Scientist: What surface does this minibinder cover on glutathione peroxidase 2 from Caenorhabditis elegans?

The target sequence is: MASVHGITVKNAQGEDTPLSNYQGKVLIIVNVASQCGLTNSNYNQFKELLDVYKKDGLEVLAFPCNQFGGQEPSCEIDIAAFVADKFKFEPTLFQKIDVNGDNTAPLYKFLKQEKGGFLVDAIKWNFTKFLVGRDGHVIKRFSPTTEPKDMKKDIEAALQAKL

The starting binder, 87 residues long, is: EETKNITKEGLKKLLKSAKDFEEVDAAMDQKTGSIIVRAYKRDKNGKMRRITFIPNFKNDKEMGEMMIEVLKVVDKAEERFFERLAQ

Colleague: Mostly loops, where the target presents hydrophobic Phe68, Phe118, Leu119 and Trp125 alongside charged Lys124. The binder meets them chiefly with its second strand and second helix. All structures and binding changes here are computed, with no measurement to confirm them.

Scientist: The first step is Met63His/Phe81Tyr, in that helix. Met63 grazes target Gly69 and Trp125, while Phe81 rests against target Phe118. What happens?

Colleague: Predicted binding is greatly reduced, so the start remains the working design. The variant cannot be placed reliably on the target, leaving no contacts to interpret. Added polarity may suit these aromatic neighbours poorly, but neither swap can be blamed alone.

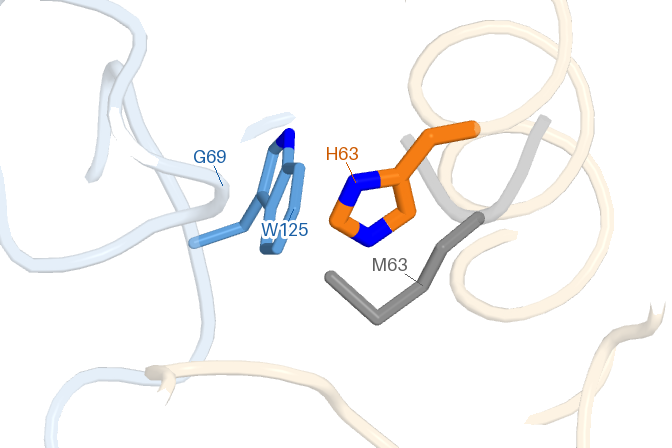
Met63His beside target Gly69 and Trp125, with the old side chain gray, the new one orange and target residues blue. Dashes in these pictures mark polar contacts in a single prediction; the discussion ignores those that don't recur across predictions.

Scientist: What about Asp60Asn? This helix aspartate just brushes target Gly69.

Colleague: It is predicted to be neutral and is not kept. Asparagine's amide can donate a hydrogen bond, and makes one to the Gly69 backbone. Binder Met63 settles against target Trp125 while binder Gln30 leaves target Asn100, so gains and losses may cancel.

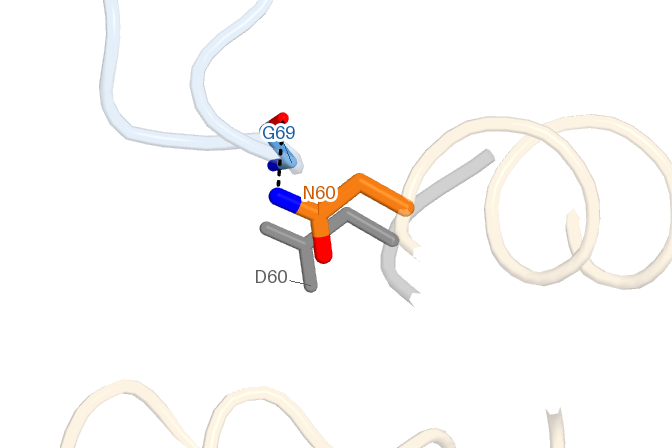
Asp60Asn with target Gly69.

Scientist: On the second strand, take Val24Met/Ala27Phe/Met28Val. Only Met28 has steady partners, target Phe68 and Trp125.

Colleague: The modelled interface improves, and this becomes the working design. Val28 keeps both partners, Met24 skims target Leu119, and Phe27 and binder Asp25 now lie against target Val120. Covering that hydrophobic side chain plausibly helps, though the swaps share the credit.

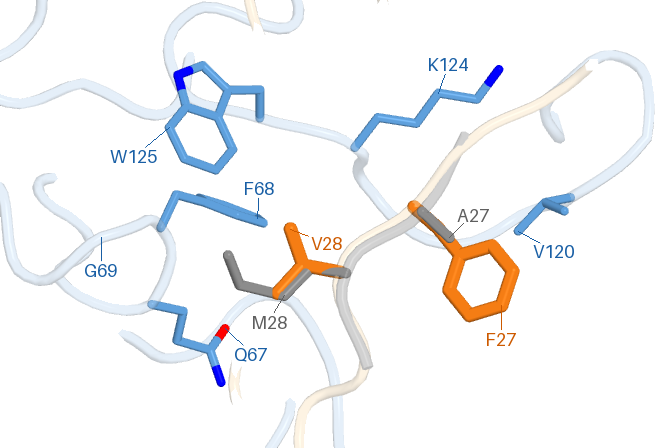
Ala27Phe/Met28Val with target Phe68, Val120 and Trp125.

Scientist: And Gln30Glu/Pro55Val? Loop residue Gln30 hydrogen-bonds to target Gln67 and touches target Asn100. Pro55, on the fourth strand, has no lasting target contact.

Colleague: The pair is expected to hurt slightly and is dropped. Glu30 still bonds to Gln67, but binder Val28, Ile68 and Lys72 lose target Phe68, Gly37 and Thr145, respectively. Those losses may just outweigh packing gained elsewhere.

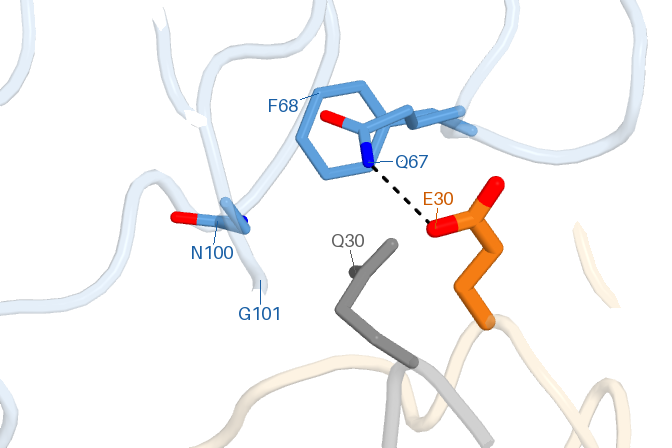
Gln30Glu with target Gln67 and Asn100.

Scientist: How does Glu23Ala fare? Here the second-strand glutamate only grazes target Leu119.

Colleague: Predicted binding is essentially unchanged, so the working design stands. Alanine lightly touches target Phe118 and Leu119, suggesting that neither side chain contributes much in this setting.

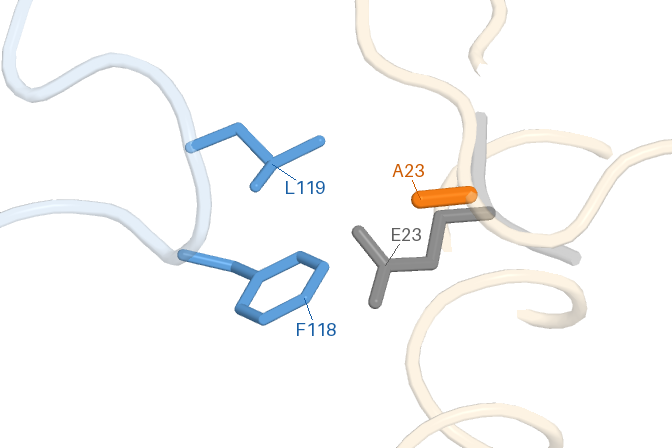
Glu23Ala with target Phe118 and Leu119.

Scientist: Next is Tyr40Ile/Phe81Met. Tyr40, on the third strand, brushes target Leu119, and Phe81 leans on target Phe118.

Colleague: This step is predicted to be neutral and is set aside. Met81 still meets Phe118, while Ile40 has no steady partner. Binder Glu23 and Asp25 gain packing on target Leu119 and Phe118, but Asp25 and Phe27 leave target Val120, and binder Phe82 leaves Phe118. It looks like an even trade.

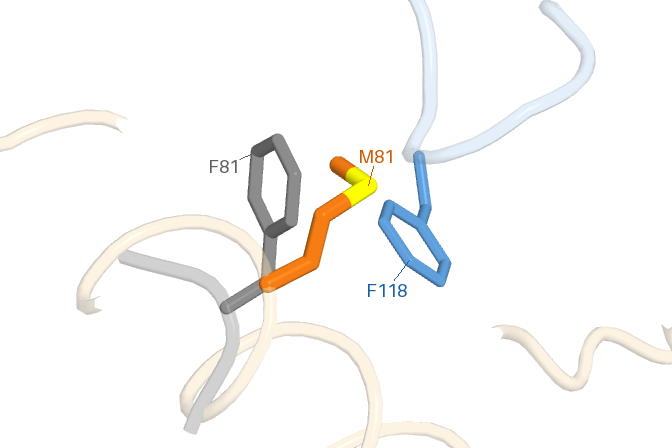
Phe81Met with target Phe118.

Scientist: What does Ala26Gln do? That second-strand alanine sits just within reach of target Lys124.

Colleague: The variant is predicted to bind worse, so alanine stays. Glutamine hydrogen-bonds to the Lys124 backbone, but binder Leu71 loses that lysine and picks up target Thr145. The longer side chain may disturb packing worth more than its new bond.

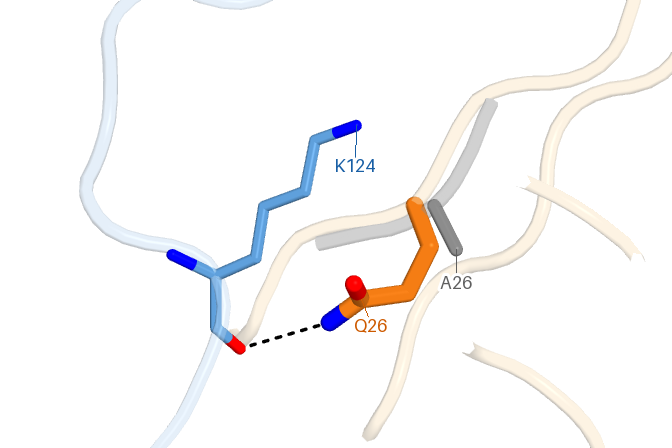
Ala26Gln with target Lys124.

Scientist: Consider Arg38Leu/Asp60Asn. Binder Arg38, on the third strand, has no consistent target contact, while Asp60 now rests on target Gly69.

Colleague: Predicted binding is slightly improved, and both swaps enter the working design. Asn60 adds a hydrogen bond to the Gly69 backbone, binder Leu38 grazes target Val120, and binder Met67 gains target Lys124. Asp60Asn alone looks neutral in the starting design, so the benefit may depend on the leucine or the changed surroundings.

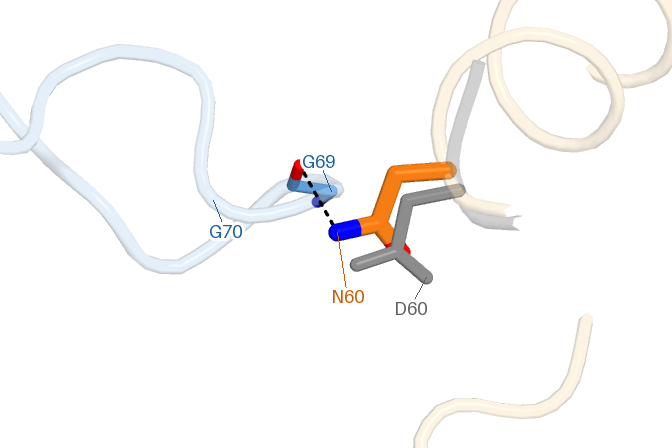
Asp60Asn with target Gly69 and Gly70.

Scientist: Then Gln30Ala/Leu38Tyr/Val73Ala? Gln30 bonds to target Gln67 and lies against it and target Asn100. Binder Leu38 skims target Val120, and helix residue Val73 has no steady partner.

Colleague: The modelled interface deteriorates, and none is kept. Tyr38 sits more firmly on Val120, but Ala30 retains only Asn100, and binder Met67 loses target Lys124. Alanine's side chain cannot hydrogen-bond, a plausible cost, although the other swaps could contribute.

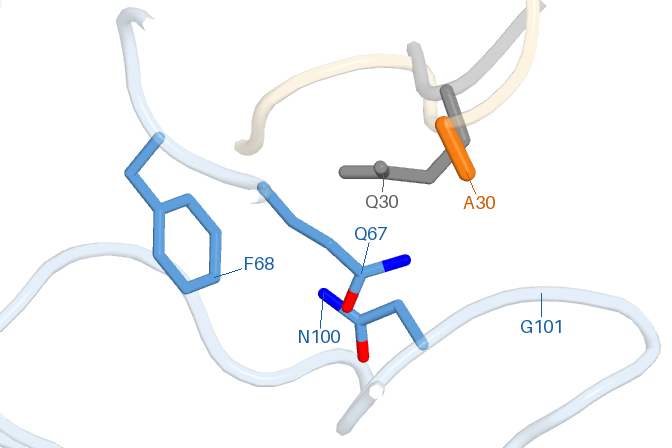
Gln30Ala with target Gln67 and Asn100.

Scientist: What of Glu23Ala in the present working design, where the glutamate lies against target Leu119?

Colleague: Here it is expected to help, and it is carried forward. Ala23 nestles against target Phe118, whose ring may favor a methyl group over a charge. The same swap is neutral before Arg38Leu/Asp60Asn, when either residue only grazes the target, so its value seems to depend on how closely this position approaches the loop.

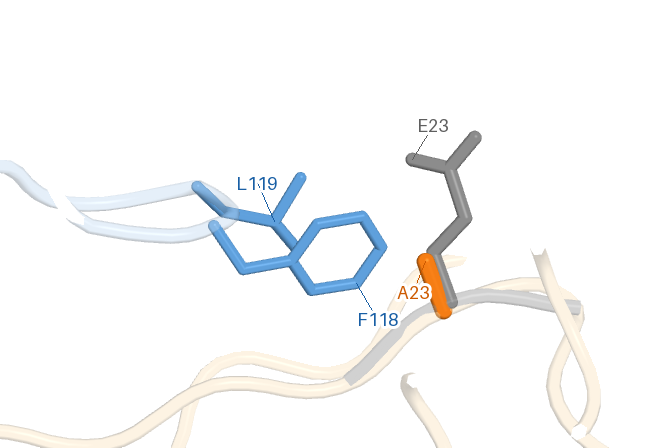
Glu23Ala beside target Phe118 and Leu119.

Scientist: Now Val28Ile/Asn60Lys. Val28 contacts target Phe68 and Trp125, and Asn60 bonds to the backbone of target Gly69.

Colleague: Predicted binding stays about level, so the working design is unchanged. Ile28 keeps both aromatic partners, while Lys60 loses the bond and merely brushes Gly69. That bond may be worth little, or new contacts, such as binder Lys72 with target Thr145, may compensate.

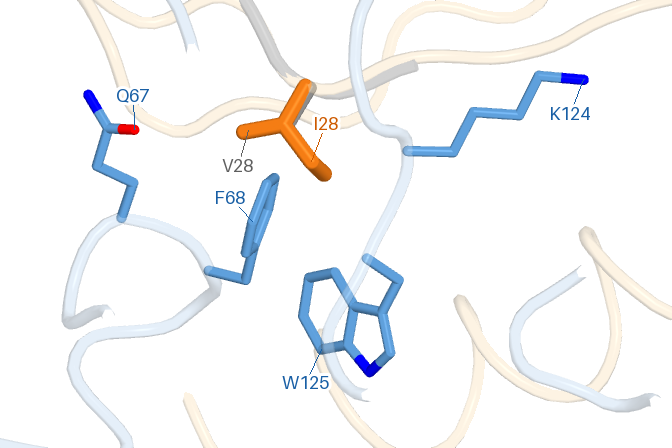
Val28Ile with target Phe68 and Trp125.

Scientist: How about Ala23Gln/Phe27Val/Gly64Phe? Ala23 meets target Phe118, Phe27 covers target Val120, and helix residue Gly64 lightly touches target Gln71 and Trp125.

Colleague: That step is predicted to be strongly deleterious and is discarded. Gln23 reaches target Phe118 and Leu119, Val27 keeps Val120, and Phe64 presses on target Gly69, Gln71 and Trp125. However, binder Asn60 loses Gly69 and binder Met63 loses Trp125. A ring replacing glycine may wedge the helix away, though its effect is not isolated.

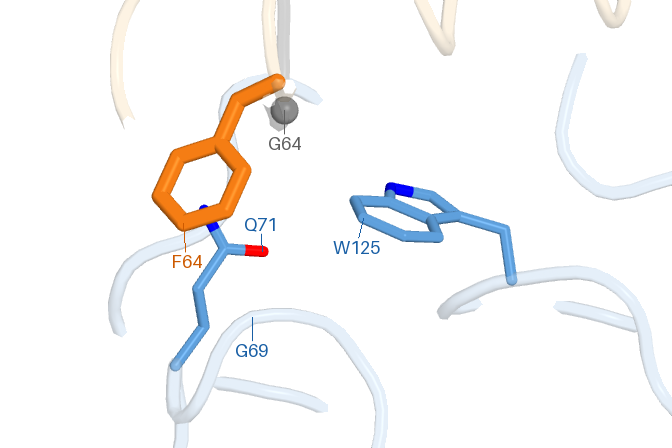
Gly64Phe with target Gly69, Gln71 and Trp125.

Scientist: And Phe27Ile alone, replacing the ring that covers target Val120?

Colleague: It is expected neither to help nor to hurt, so phenylalanine stays. Isoleucine also covers Val120, and binder Ala23 and Lys72 gain target Leu119 and Thr145. A sizeable hydrophobic side chain seems sufficient, aromatic or not.

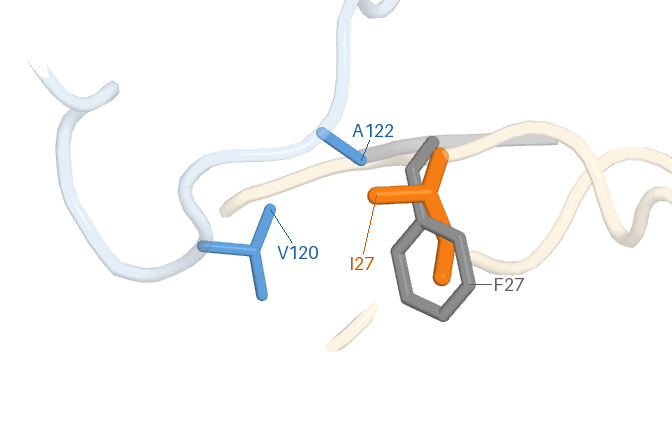
Phe27Ile with target Val120 and Ala122.

Scientist: What follows from Val28Pro/Lys58Asp? Val28 rests on target Phe68 and Trp125, and loop residue Lys58 has no stable target contact.

Colleague: Predicted binding is reduced, and the pair is left out. Pro28 keeps both partners and adds target Lys124, but binder Gln30 loses target Gln67 and Asn100. Proline restricts the backbone and may misdirect the following loop, although the charge reversal could also matter.

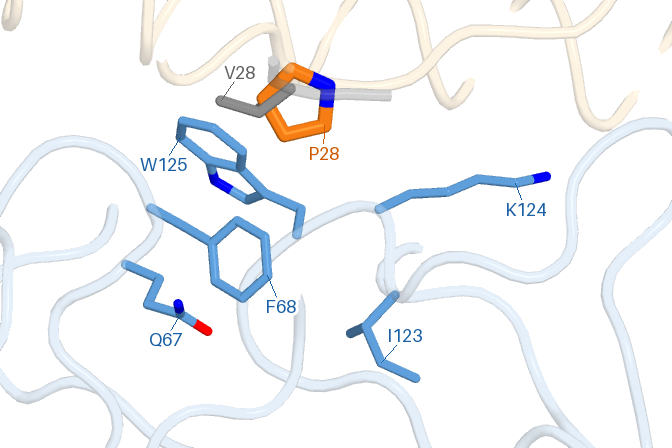
Val28Pro with target Gln67, Phe68, Lys124 and Trp125.

Scientist: Which design comes out best overall?

Colleague: The one carrying Glu23Ala/Val24Met/Ala27Phe/Met28Val/Arg38Leu/Asp60Asn. It is predicted to bind far better than the start, with a confidently modelled interface.

Its sequence is: EETKNITKEGLKKLLKSAKDFEAMDAFVDQKTGSIIVLAYKRDKNGKMRRITFIPNFKNNKEMGEMMIEVLKVVDKAEERFFERLAQ

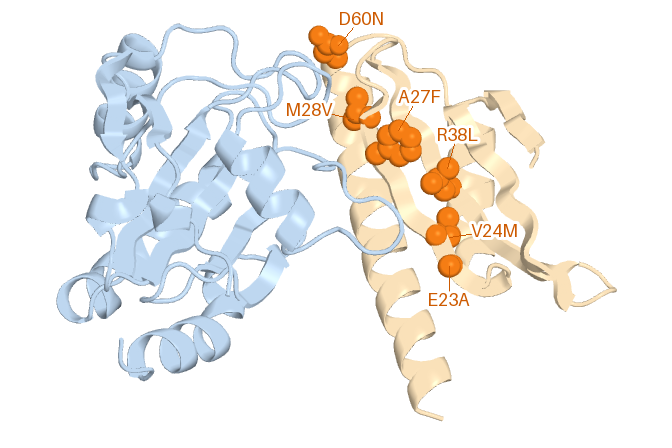
The whole final complex, with the target pale blue, the binder pale orange and side chains that differ from the start as orange spheres.

Scientist: So what does this target want from a binder?

Colleague: The predictions favor hydrophobic cover for its loops. Target Phe118 takes small Ala23 alongside binder Phe81 and Phe82, and target Val120 takes phenylalanine or isoleucine at binder position 27. Valine or isoleucine at 28 meets target Phe68 and Trp125, with binder Met63, Met67 and Leu71 also surrounding that tryptophan.

Polar contacts complete the modelled site. Binder Asp25 forms a salt bridge with target Lys124 and bonds to the backbone of target Leu119 and Val120, while binder Asp75 bonds to target Ser143 and Thr145, though neither aspartate is varied. Glutamine is favored at binder position 30, facing target Gln67, whereas asparagine at 60 seems optional.

The predictions disfavor glutamine at binder position 26. Less certainly, because these come with other swaps, they disfavor proline at 28, alanine at 30, a bulky ring at 64 and added polarity at 63 and 81 together. A new contact is expected to offer little if it dislodges the ones around it.